Scientist: The target is bacterial excinuclease ABC subunit C: MVLKTMKEKKYFTYMLRCCDNSLYSGYTTDLQKRLETHNEGKGAKYTRSRLPVTLVWYKEWKDEHTARSEEIKMKRLTKEQKEEK

The starting antibody Fv, numbered sequentially along each chain, is: VH: QVQLQQSGPRLVRPSQTLSLTCAISGDSVSNTNAAWSWIRQSPSRGLEWLGRTFLISKWNNDYAVSVKSRITVNPDTSRNQFTLQLNSVTPEDTALYYCARDLHPEGGRVRAYLDYWGQGTLVTVSS VL: QSALTQPASVSGSPGQSITISCTGTSSDLRASQYVNWYQQHPDKAPKVLLYENSKRPSGVSSRFSGSKSGNTASLTISGLQAEDQADYHCSSGALFQPTVFGGGTKLTVL

Predicted starting complex, target first:
């Protein structure tokens, strides 16, 4: 039996533009799947009332702890600070 | 520097699969700051973006709604190229086909633009 | 079904300025979406003129400028020259979304 090579796992912090022009920050391991989840109305409470949403920014991390820490930092940014990104 | 060289048959029969290849020099198909797109052009439809492939964590695809059920765009990392397969073609698929690099500027932004284009391949779908 | 509307043709005289518009619906050209512009001479592949509404790649003349306001993007060509006679295409594109093109504008230099 030949073992398949595991792909290197990546972790993302990201921002979405909502229909009311607000920004939502989040974390995921799969950007495309997470965006689909949001637009199906199965994502965060904030975005469910502000559909559709589009991906406008992301950053890739090699380690989950860093990605979640960065998500927390991003959620504390003001709107002006997020728009500068 | 970056060059895109297209190859593939120029005549395809209706109901068959149209297959085109785009070879890349001066860049890697695995470049995470780029995506790799197919576009076609006809007098009646103008420019029509068909789809792309790109590597962000895993290989991703975006496809135009109009062809989503019939299209596949694949990278070939070993040959540094990417391919278009369009199934079940009809004469309406007759067009000049281009491959192009979809460059997205660094900084985690998703914005992209088509900065290098292949030479074009006129594909005729006819009996 | 093109979501981006361009005039079919525009014309101008050498030395003048002309503007080509690209208008979309709010879902196509929201504040977070950016417009790219391509120039295409006969029998040639398109070539990028502007990206992200107004940025010029290296080697593109400063006679080409762009802007976006609301759902309308504009390409302005100043100091019109004979070699500017071409087709001009707008597009809106980002990863994780379909890319769309406008219908194209034929510019004639009289």
């Amino acid at each position: 039996m030949v073992l398949k090579t595991m792909k290197e796992k990546k972790y993302f912090t990201y921002m979405l533009r909502c229909c009311d022009n607000s920004l939502y920050s989040g974390y995921t391991t799969d950007l495309q799947k997470r965006l689909e989840t949001h637009n199906e109305g199965k994502g965060a409470k904030y975005t469910r009332s502000r559909l559709p949403v589009t991906l406008v920014w992301y950053k890739e991390w090699k380690d989950e702890h860093t990605a979640r820490s960065e998500e927390i930092k991003m959620k504390r940014l003001t709107k002006e600070q997020k728009e500068e990104k | 520097q970056v060059q895109l060289q297209q190859s593939g048959p120029r005549l395809v029969r209706p109901s068959q699969t149209l297959s085109l290849t785009c070879a890349i020099s001066g860049d890697s198909v695995s470049n995470t700051n780029a995506a790799w797109s197919w576009i076609r052009q006809s007098p009646s439809r103008g420019l029509e973006w068909l789809g792309r492939t790109f590597l962000i964590s895993k290989w991703n695809n975006d496809y135009a709604v109009s062809v989503k059920s019939r299209i596949t765009v694949n990278p070939d990392t070993s040959r540094n190229q990417f391919t278009l397969q369009l199934n079940s073609v009809t004469p309406e698929d007759t067009a000049l086909y281009y491959c192009a690099r979809d460059l997205h500027p660094e900084g985690g932004r998703v914005r992209a633009y088509l900065d290098y284009w292949g030479q074009g391949t006129l594909v005729t779908v006819s009996s | 079904q093109s979501a981006l509307t361009q005039p079919a043709s525009v014309s101008g005289s050498p030395g003048q300025s002309i503007t080509i518009s690209c208008t979309g619906t709010s879902s196509d050209l929201r504040a977070s979406q950016y417009v790219n512009w391509y120039q295409q001479h006969p029998d040639k592949a398109p070539k990028v003129l502007l990206y992200e509404n107004s940025k010029r790649p290296s080697g593109v003349s400063s006679r080409f400028s762009g802007s976006k306001s609301g759902n309308t993007a504009s390409l302005t060509i100043s100091g019109l020259q004979a070699e500017d006679q071409a087709d001009y295409h707008c597009s809106s594109g980002a990863l994780f979304q379909p890319t769309v093109f406008g219908g194209g504008t034929k510019l004639t230099v009289l």

Colleague: Every structure and binding effect here is computed rather than measured.

Scientist: We begin with VH I56Y/N60L/G108V. Ile56 rests against target Phe12 and Tyr58, Asn60 grazes target Gln32, and Gly108 pairs backbones with target Tyr58. Does the binder become less sticky?

Colleague: Yes, far less sticky, by prediction. No reliable pose emerges, so the contacts cannot explain why. The starting design remains the parent.

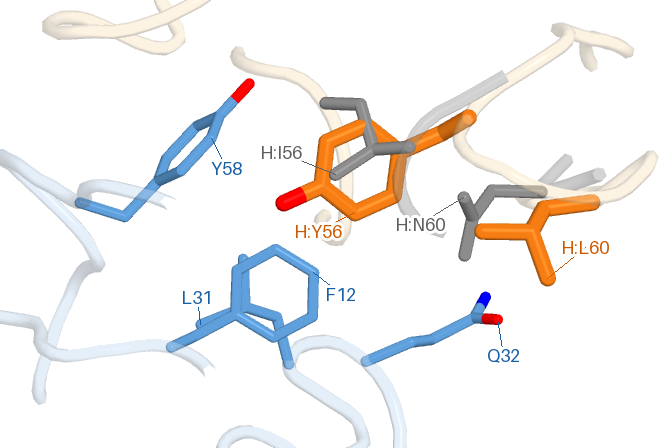
VH I56Y/N60L, with old side chains gray, new ones orange, and target Phe12, Leu31, Gln32 and Tyr58 blue. Throughout, dashed lines are the polar contacts of just the one model drawn; the text follows the consensus of the predictions, so the two can differ.

Scientist: Does VH G108T alone, at that backbone hydrogen bond to target Tyr58, impair binding?

Colleague: No, predicted binding is left intact. Threonine makes no lasting contact, so the bond seems dispensable here. The parent stays.

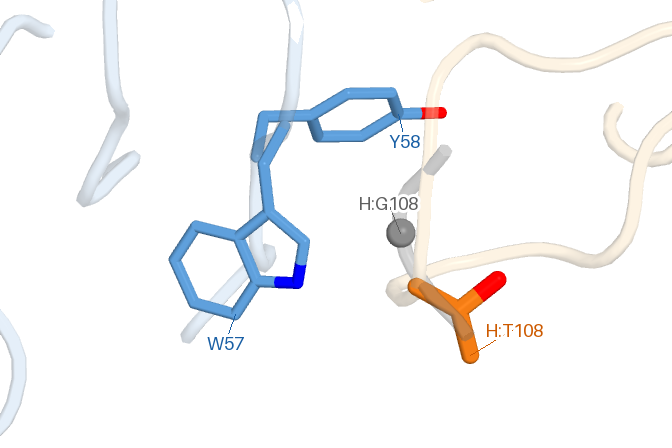
VH G108T with target Trp57 and Tyr58.

Scientist: Next is VH I56F/G107R/R109N. Ile56 touches target Phe12 and Tyr58, Gly107's backbone bonds to target Trp57, and Arg109 brushes the target's strand and C-terminus. Does binding strengthen?

Colleague: No, modelled binding stays about the same, so the parent stands. Phenylalanine adds target Leu31 and the new arginine forms a salt bridge with target Glu60, but VH Val110 loses target Val56. Gains and losses may cancel.

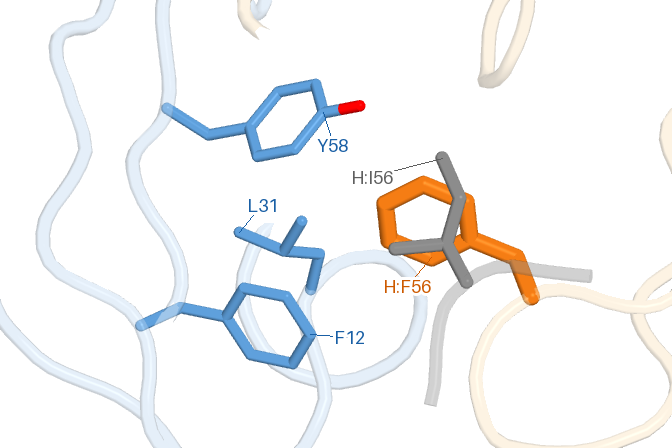
VH I56F with target Phe12, Leu31 and Tyr58.

Scientist: VH I56V/K58Y shortens that isoleucine and replaces a lysine skimming target Lys7, Asp30 and Gln32. Is it less sticky?

Colleague: No, it is predicted to be about equally sticky, and is not kept. Valine retains both aromatic partners, suggesting a smaller hydrophobe suffices. Tyrosine hydrogen-bonds to target Asp30 without evident benefit.

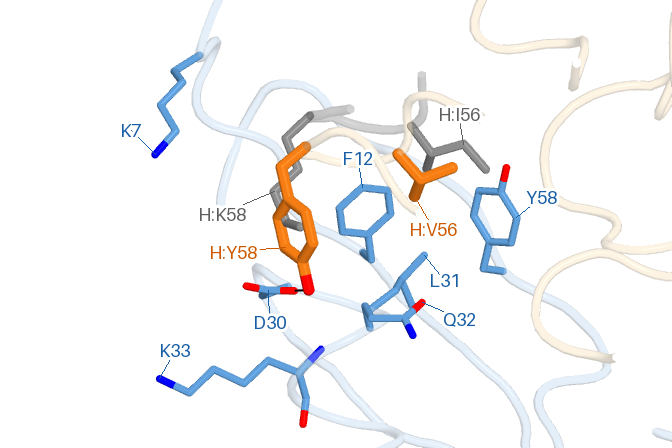
VH I56V/K58Y with target Phe12, Asp30, Gln32 and Tyr58.

Scientist: VL Ser32 lies against target Arg17. Does VL S32F impair binding?

Colleague: No, computed binding holds. The ring finds no stable partner, so serine's contact probably contributes little. The parent is unchanged.

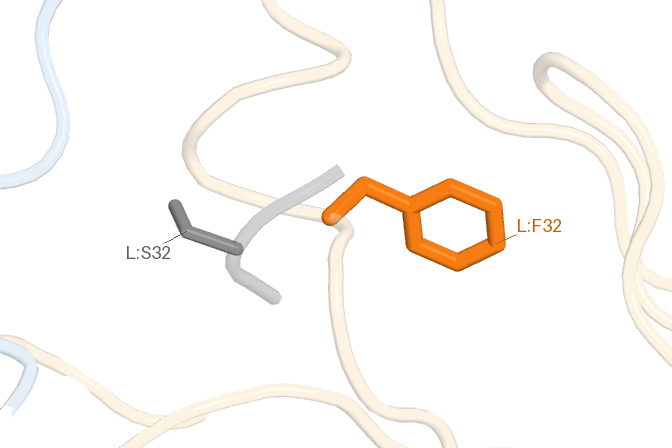
VL S32F, with the old binder overlaid on the new pose and no target residue near enough to draw.

Scientist: In VH K58Q/N60H with VL F96E, both old VH residues graze target Gln32, while Phe96 nestles against target Leu31, Gln32 and Leu55. Does binding strengthen?

Colleague: No, predicted binding gets far weaker, with no dependable pose, and the variant is dropped. Burying a carboxylate among leucines is plausibly costly, though that change is not isolated.

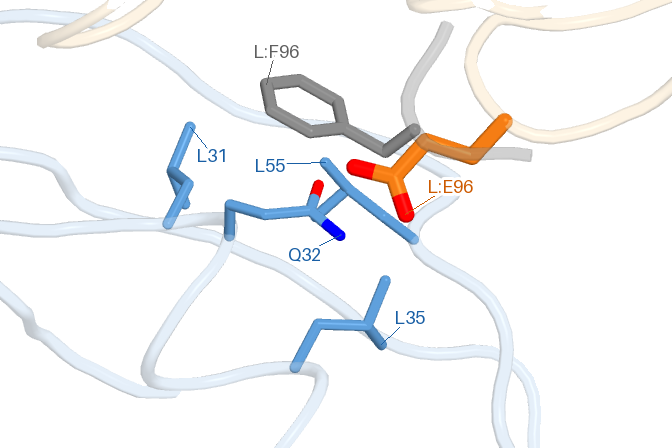
VL F96E with target Leu31, Gln32, Leu35 and Leu55.

Scientist: VH G108L/R109Q with VL F96V alters the backbone-pairing glycine, the loosely touching arginine and that same phenylalanine. Is the binder less sticky?

Colleague: Yes, far less in the prediction, so the parent stays. No convincing pose appears. Valine may be too small to cover the target's leucines, but the VH changes could contribute.

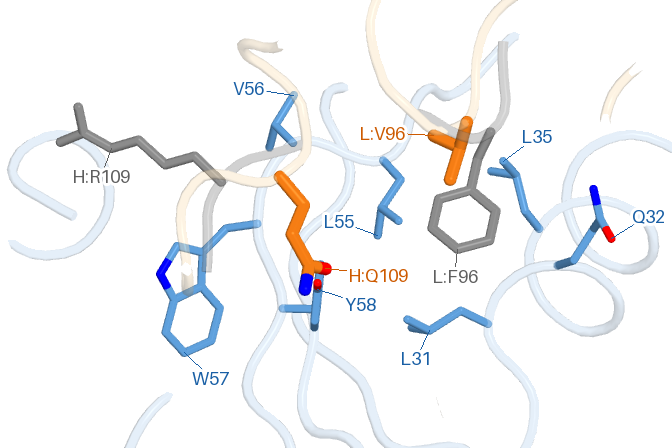
VL F96V and VH R109Q overlaid on the parent's pose, with target Leu31, Leu35, Leu55 and Tyr58.

Scientist: VH I56L/G107S revisits the packing against target Phe12 and Tyr58 and the backbone bond to target Trp57. Is binding impaired?

Colleague: No, it is expected to remain intact. Leucine keeps both rings, consistent with a tolerant hydrophobic site. Serine loses the bond and VL Gln97 leaves target Thr54, apparently cheaply. Neither change is kept.

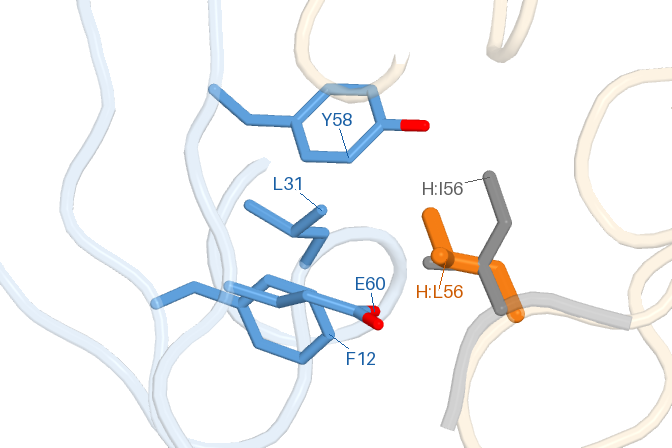
VH I56L with target Phe12, Leu31, Tyr58 and Glu60.

Scientist: Does VH G108L with VL S32Q strengthen binding? The old residues meet target Tyr58 and Arg17, respectively.

Colleague: No, modelled binding is about the same, and the parent stands. Leucine only grazes target Tyr58, and glutamine has no regular partner. This tolerance points toward VL F96V in the earlier loss involving VH G108L.

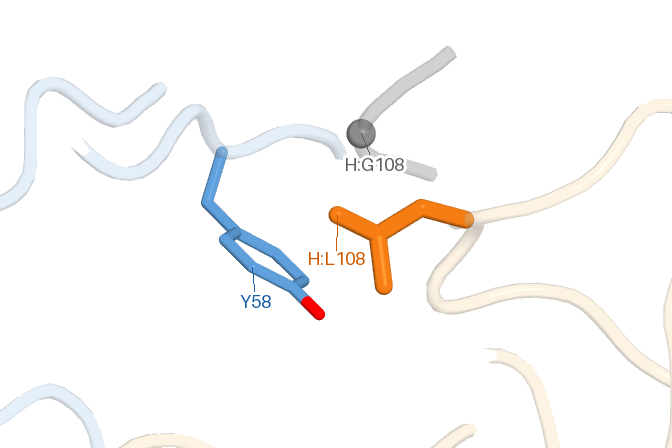
VH G108L with target Tyr58, the old binder overlaid on the new pose.

Scientist: VH Pro105, in CDR-H3, has no consistent target contact. With VH P105R, does the binder become less sticky?

Colleague: No, it is predicted to become stickier, making this the new parent. Arginine lies against target Tyr58 and hydrogen-bonds to its backbone and side chain. The pose shifts: VH Val110 pairs backbones with target Val56, and VH Arg109 bonds to target Lys85's backbone, while some contacts with target Phe12, Gln32 and Thr54 disappear. Arginine's reach and hydrogen-bond donors probably help seat the loop along the strand.

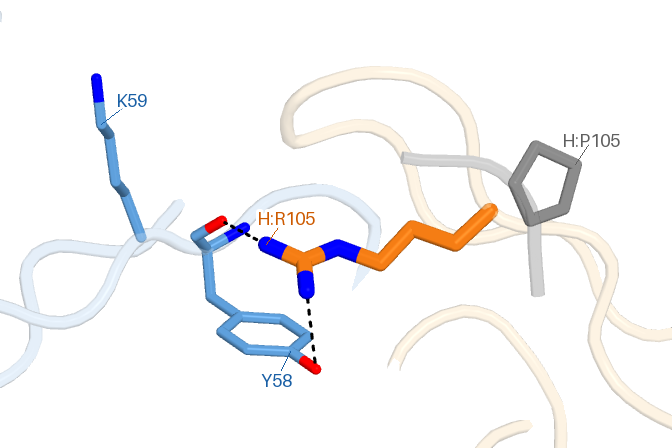
VH P105R with target Tyr58 and Lys59.

Scientist: Take VH S57F/R109T with VL Y34G. Ser57 touches target Lys10, Arg109 holds target Lys85, and Tyr34 hydrogen-bonds to target Arg17. Is binding impaired?

Colleague: No, computed binding is preserved. Phenylalanine spreads over target Glu8, Lys9 and Lys10, and VH Arg105 gains a salt bridge to target Glu60. That may offset the bonds lost with threonine and glycine. The parent stays.

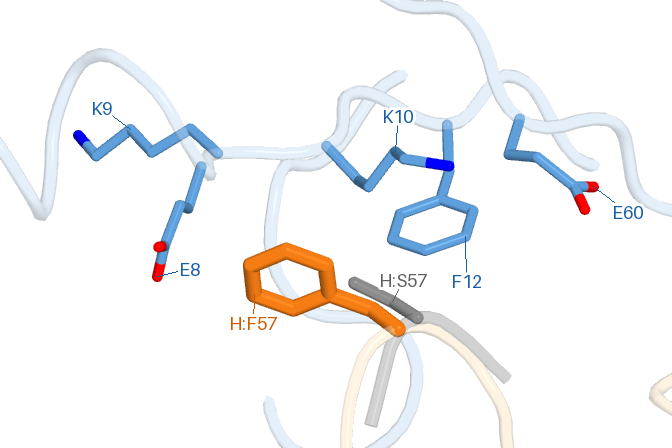
VH S57F with target Glu8, Lys9 and Lys10.

Scientist: In VH L103V/G107N with VL A31P, neither old VH residue has a steady partner in this parent, while Ala31 touches target Cys19 and Asn21. Does binding strengthen?

Colleague: Yes, predicted binding strengthens, and all three carry forward. Asn107 makes a backbone hydrogen bond to target Trp57, Pro31 keeps target Cys19, and Val103 remains unengaged. VL Arg30 also settles against target Pro52. Proline may stiffen CDR-L1, but no single change can take the credit.

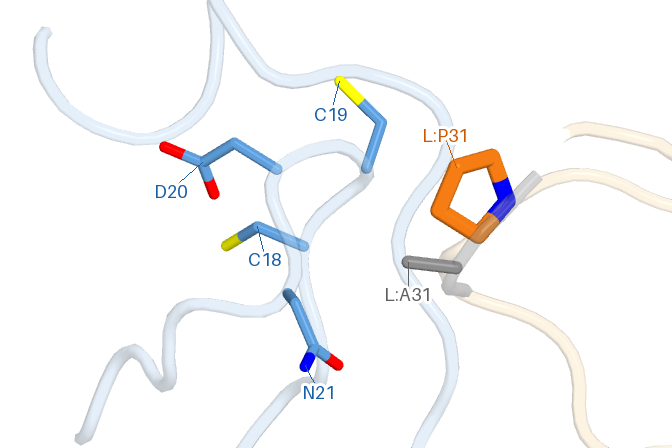
VL A31P with target Cys18, Cys19, Asp20 and Asn21.

Scientist: Now VH H104L with VL S32G. His104 has no stable contact, whereas Ser32 touches target Arg17 and Cys18 and hydrogen-bonds to target Pro52 and Thr54. Is it less sticky?

Colleague: No, it is modelled as stickier and becomes the parent. Both new residues touch the target only lightly. However, VH Arg105 trades its bond to target Tyr58's side chain for a salt bridge with target Glu60, VH Val110 reaches target Leu55, and VL Arg30 bonds to target Val53's backbone. VH Asn107 loses its bond, and VL Tyr34 leaves target Val56. The benefit may be indirect, through the loops resettling.

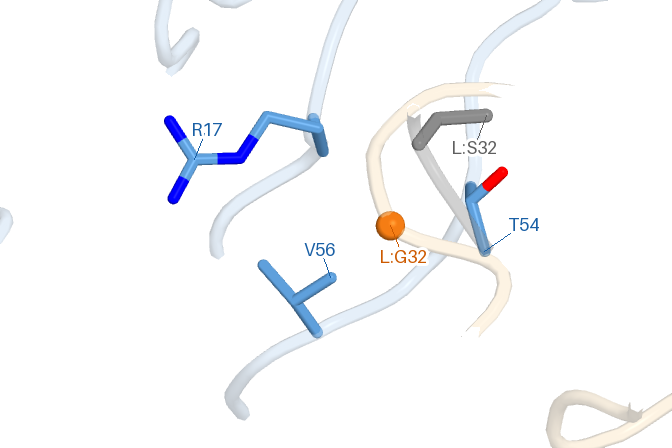
VL S32G with target Arg17, Thr54 and Val56, the old binder overlaid on the new pose.

Scientist: Does VH R105K with VL R30T/P31F impair binding? Arg105 holds target Tyr58 and Glu60, Arg30 spans target Pro52 to Thr54, and Pro31 meets target Arg17 and Cys19.

Colleague: Yes, predicted binding is impaired, so the parent stays. Lysine keeps only the packing against target Tyr58, threonine just brushes target Pro52, and VL Leu95 loses target Tyr58. Phenylalanine covers more surface, but apparently cannot replace the arginines' polar bonds.

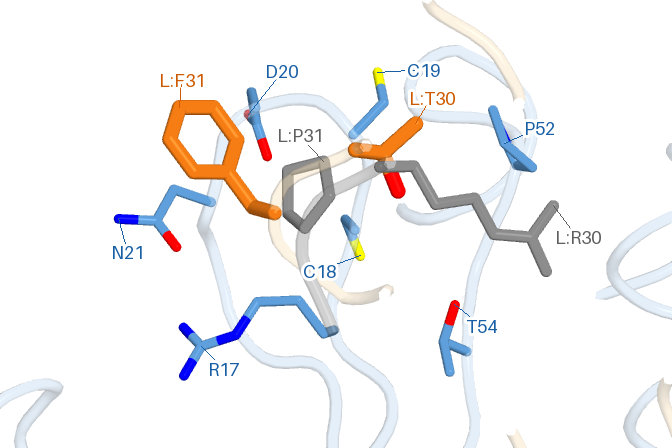
VL R30T/P31F with target Arg17, Cys19, Asn21, Pro52 and Thr54.

Scientist: VH R105P with VL P31A restores the starting residues at two of those same sites. Does it strengthen binding?

Colleague: No, computed binding gets far weaker, and both are discarded. Alanine contacts target Arg17 and Asn21, but proline disengages. The pose shifts, regaining some starting contacts while losing the bonds to target Val56 and Lys85. This largely reverses the effects of VH P105R, suggesting arginine anchors the pose.

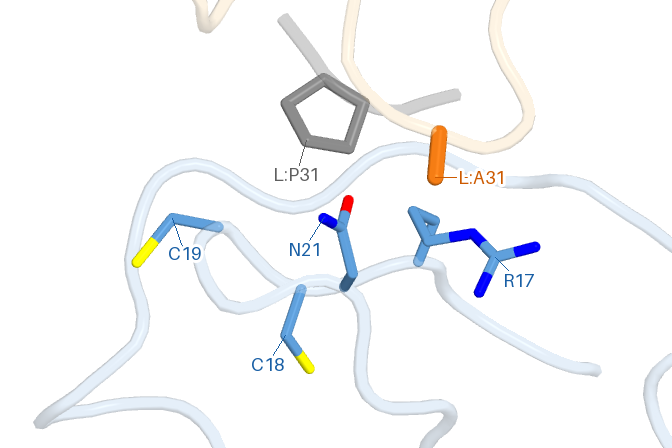
VL P31A with target Arg17, Cys18, Cys19 and Asn21.

Scientist: VH Asn60 still grazes target Gln32. With VH N60L alone, is the binder less sticky?

Colleague: No, about equally sticky by prediction, leaving the parent in place. Leucine is just as peripheral, so this change alone probably does not explain the first round.

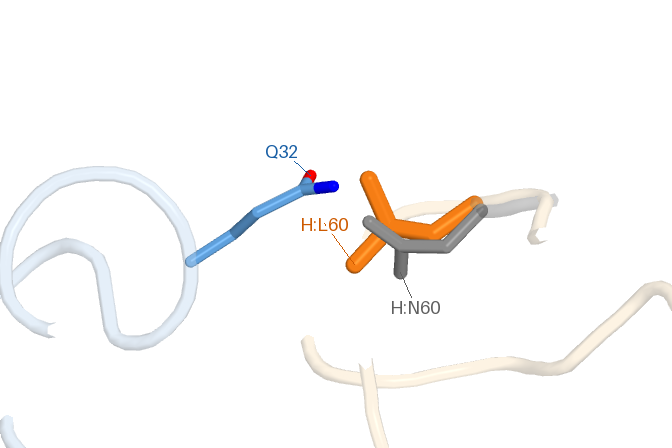
VH N60L with target Gln32.

Scientist: Consider VH I56L/R105Y with VL G32S. Ile56 meets target Phe12 and Tyr58, Arg105 holds target Tyr58 and Glu60, and Gly32 skims target Arg17, Thr54 and Val56. Is binding impaired?

Colleague: Yes, predicted binding is severely impaired, and the parent stays. Tyrosine keeps the packing and backbone bond at target Tyr58 but cannot form the salt bridge. Leucine loses target Phe12. Serine bonds to target Thr54, while VL Arg30 loses its hydrogen bonds and VL Pro31 leaves target Arg17. Any of these losses could contribute.

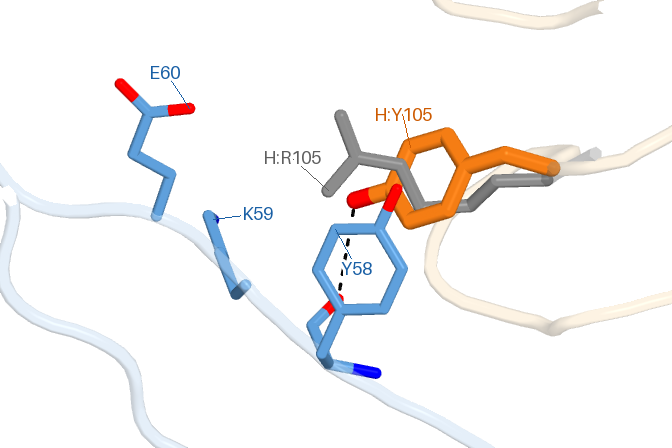
VH R105Y with target Tyr58, Lys59 and Glu60.

Scientist: Which design is best overall?

Colleague: The one carrying VH L103V/H104L/P105R/G107N and VL A31P/S32G, predicted to bind far better than the start: VH: QVQLQQSGPRLVRPSQTLSLTCAISGDSVSNTNAAWSWIRQSPSRGLEWLGRTFLISKWNNDYAVSVKSRITVNPDTSRNQFTLQLNSVTPEDTALYYCARDVLRENGRVRAYLDYWGQGTLVTVSS VL: QSALTQPASVSGSPGQSITISCTGTSSDLRPGQYVNWYQQHPDKAPKVLLYENSKRPSGVSSRFSGSKSGNTASLTISGLQAEDQADYHCSSGALFQPTVFGGGTKLTVL

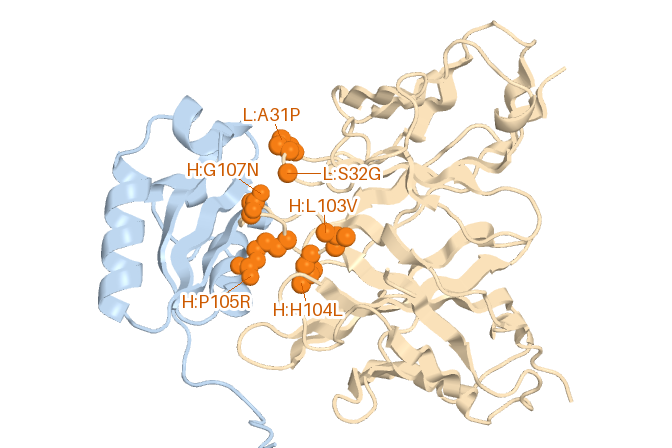
The final complex, with the target pale blue, the binder pale orange and changed side chains as orange spheres.

Scientist: What does this target want from a binder?

Colleague: The predictions favor loops that hydrogen-bond along the target from Val53 to Tyr58. Arginine at VH 105 has the clearest support, engaging target Tyr58 and Glu60. VH Gly108 and Val110 pair with the strand's backbone, VH Arg109 holds the target's C-terminal end, and VL Arg30 bonds to target Val53 and Thr54, with proline and glycine following it in the loop.

They also favor hydrophobic cover: phenylalanine at VL 96 over target Leu31, Leu35 and Leu55, and a nonpolar side chain at VH 56 against target Phe12 and Tyr58. They discourage replacing VH Arg105 or VL Arg30, or making VL 96 small or charged, although those losses all come from combined changes. Extra aromatic contacts at VH 57, VH 58 or VL 31 bring no predicted gain in the combinations tried.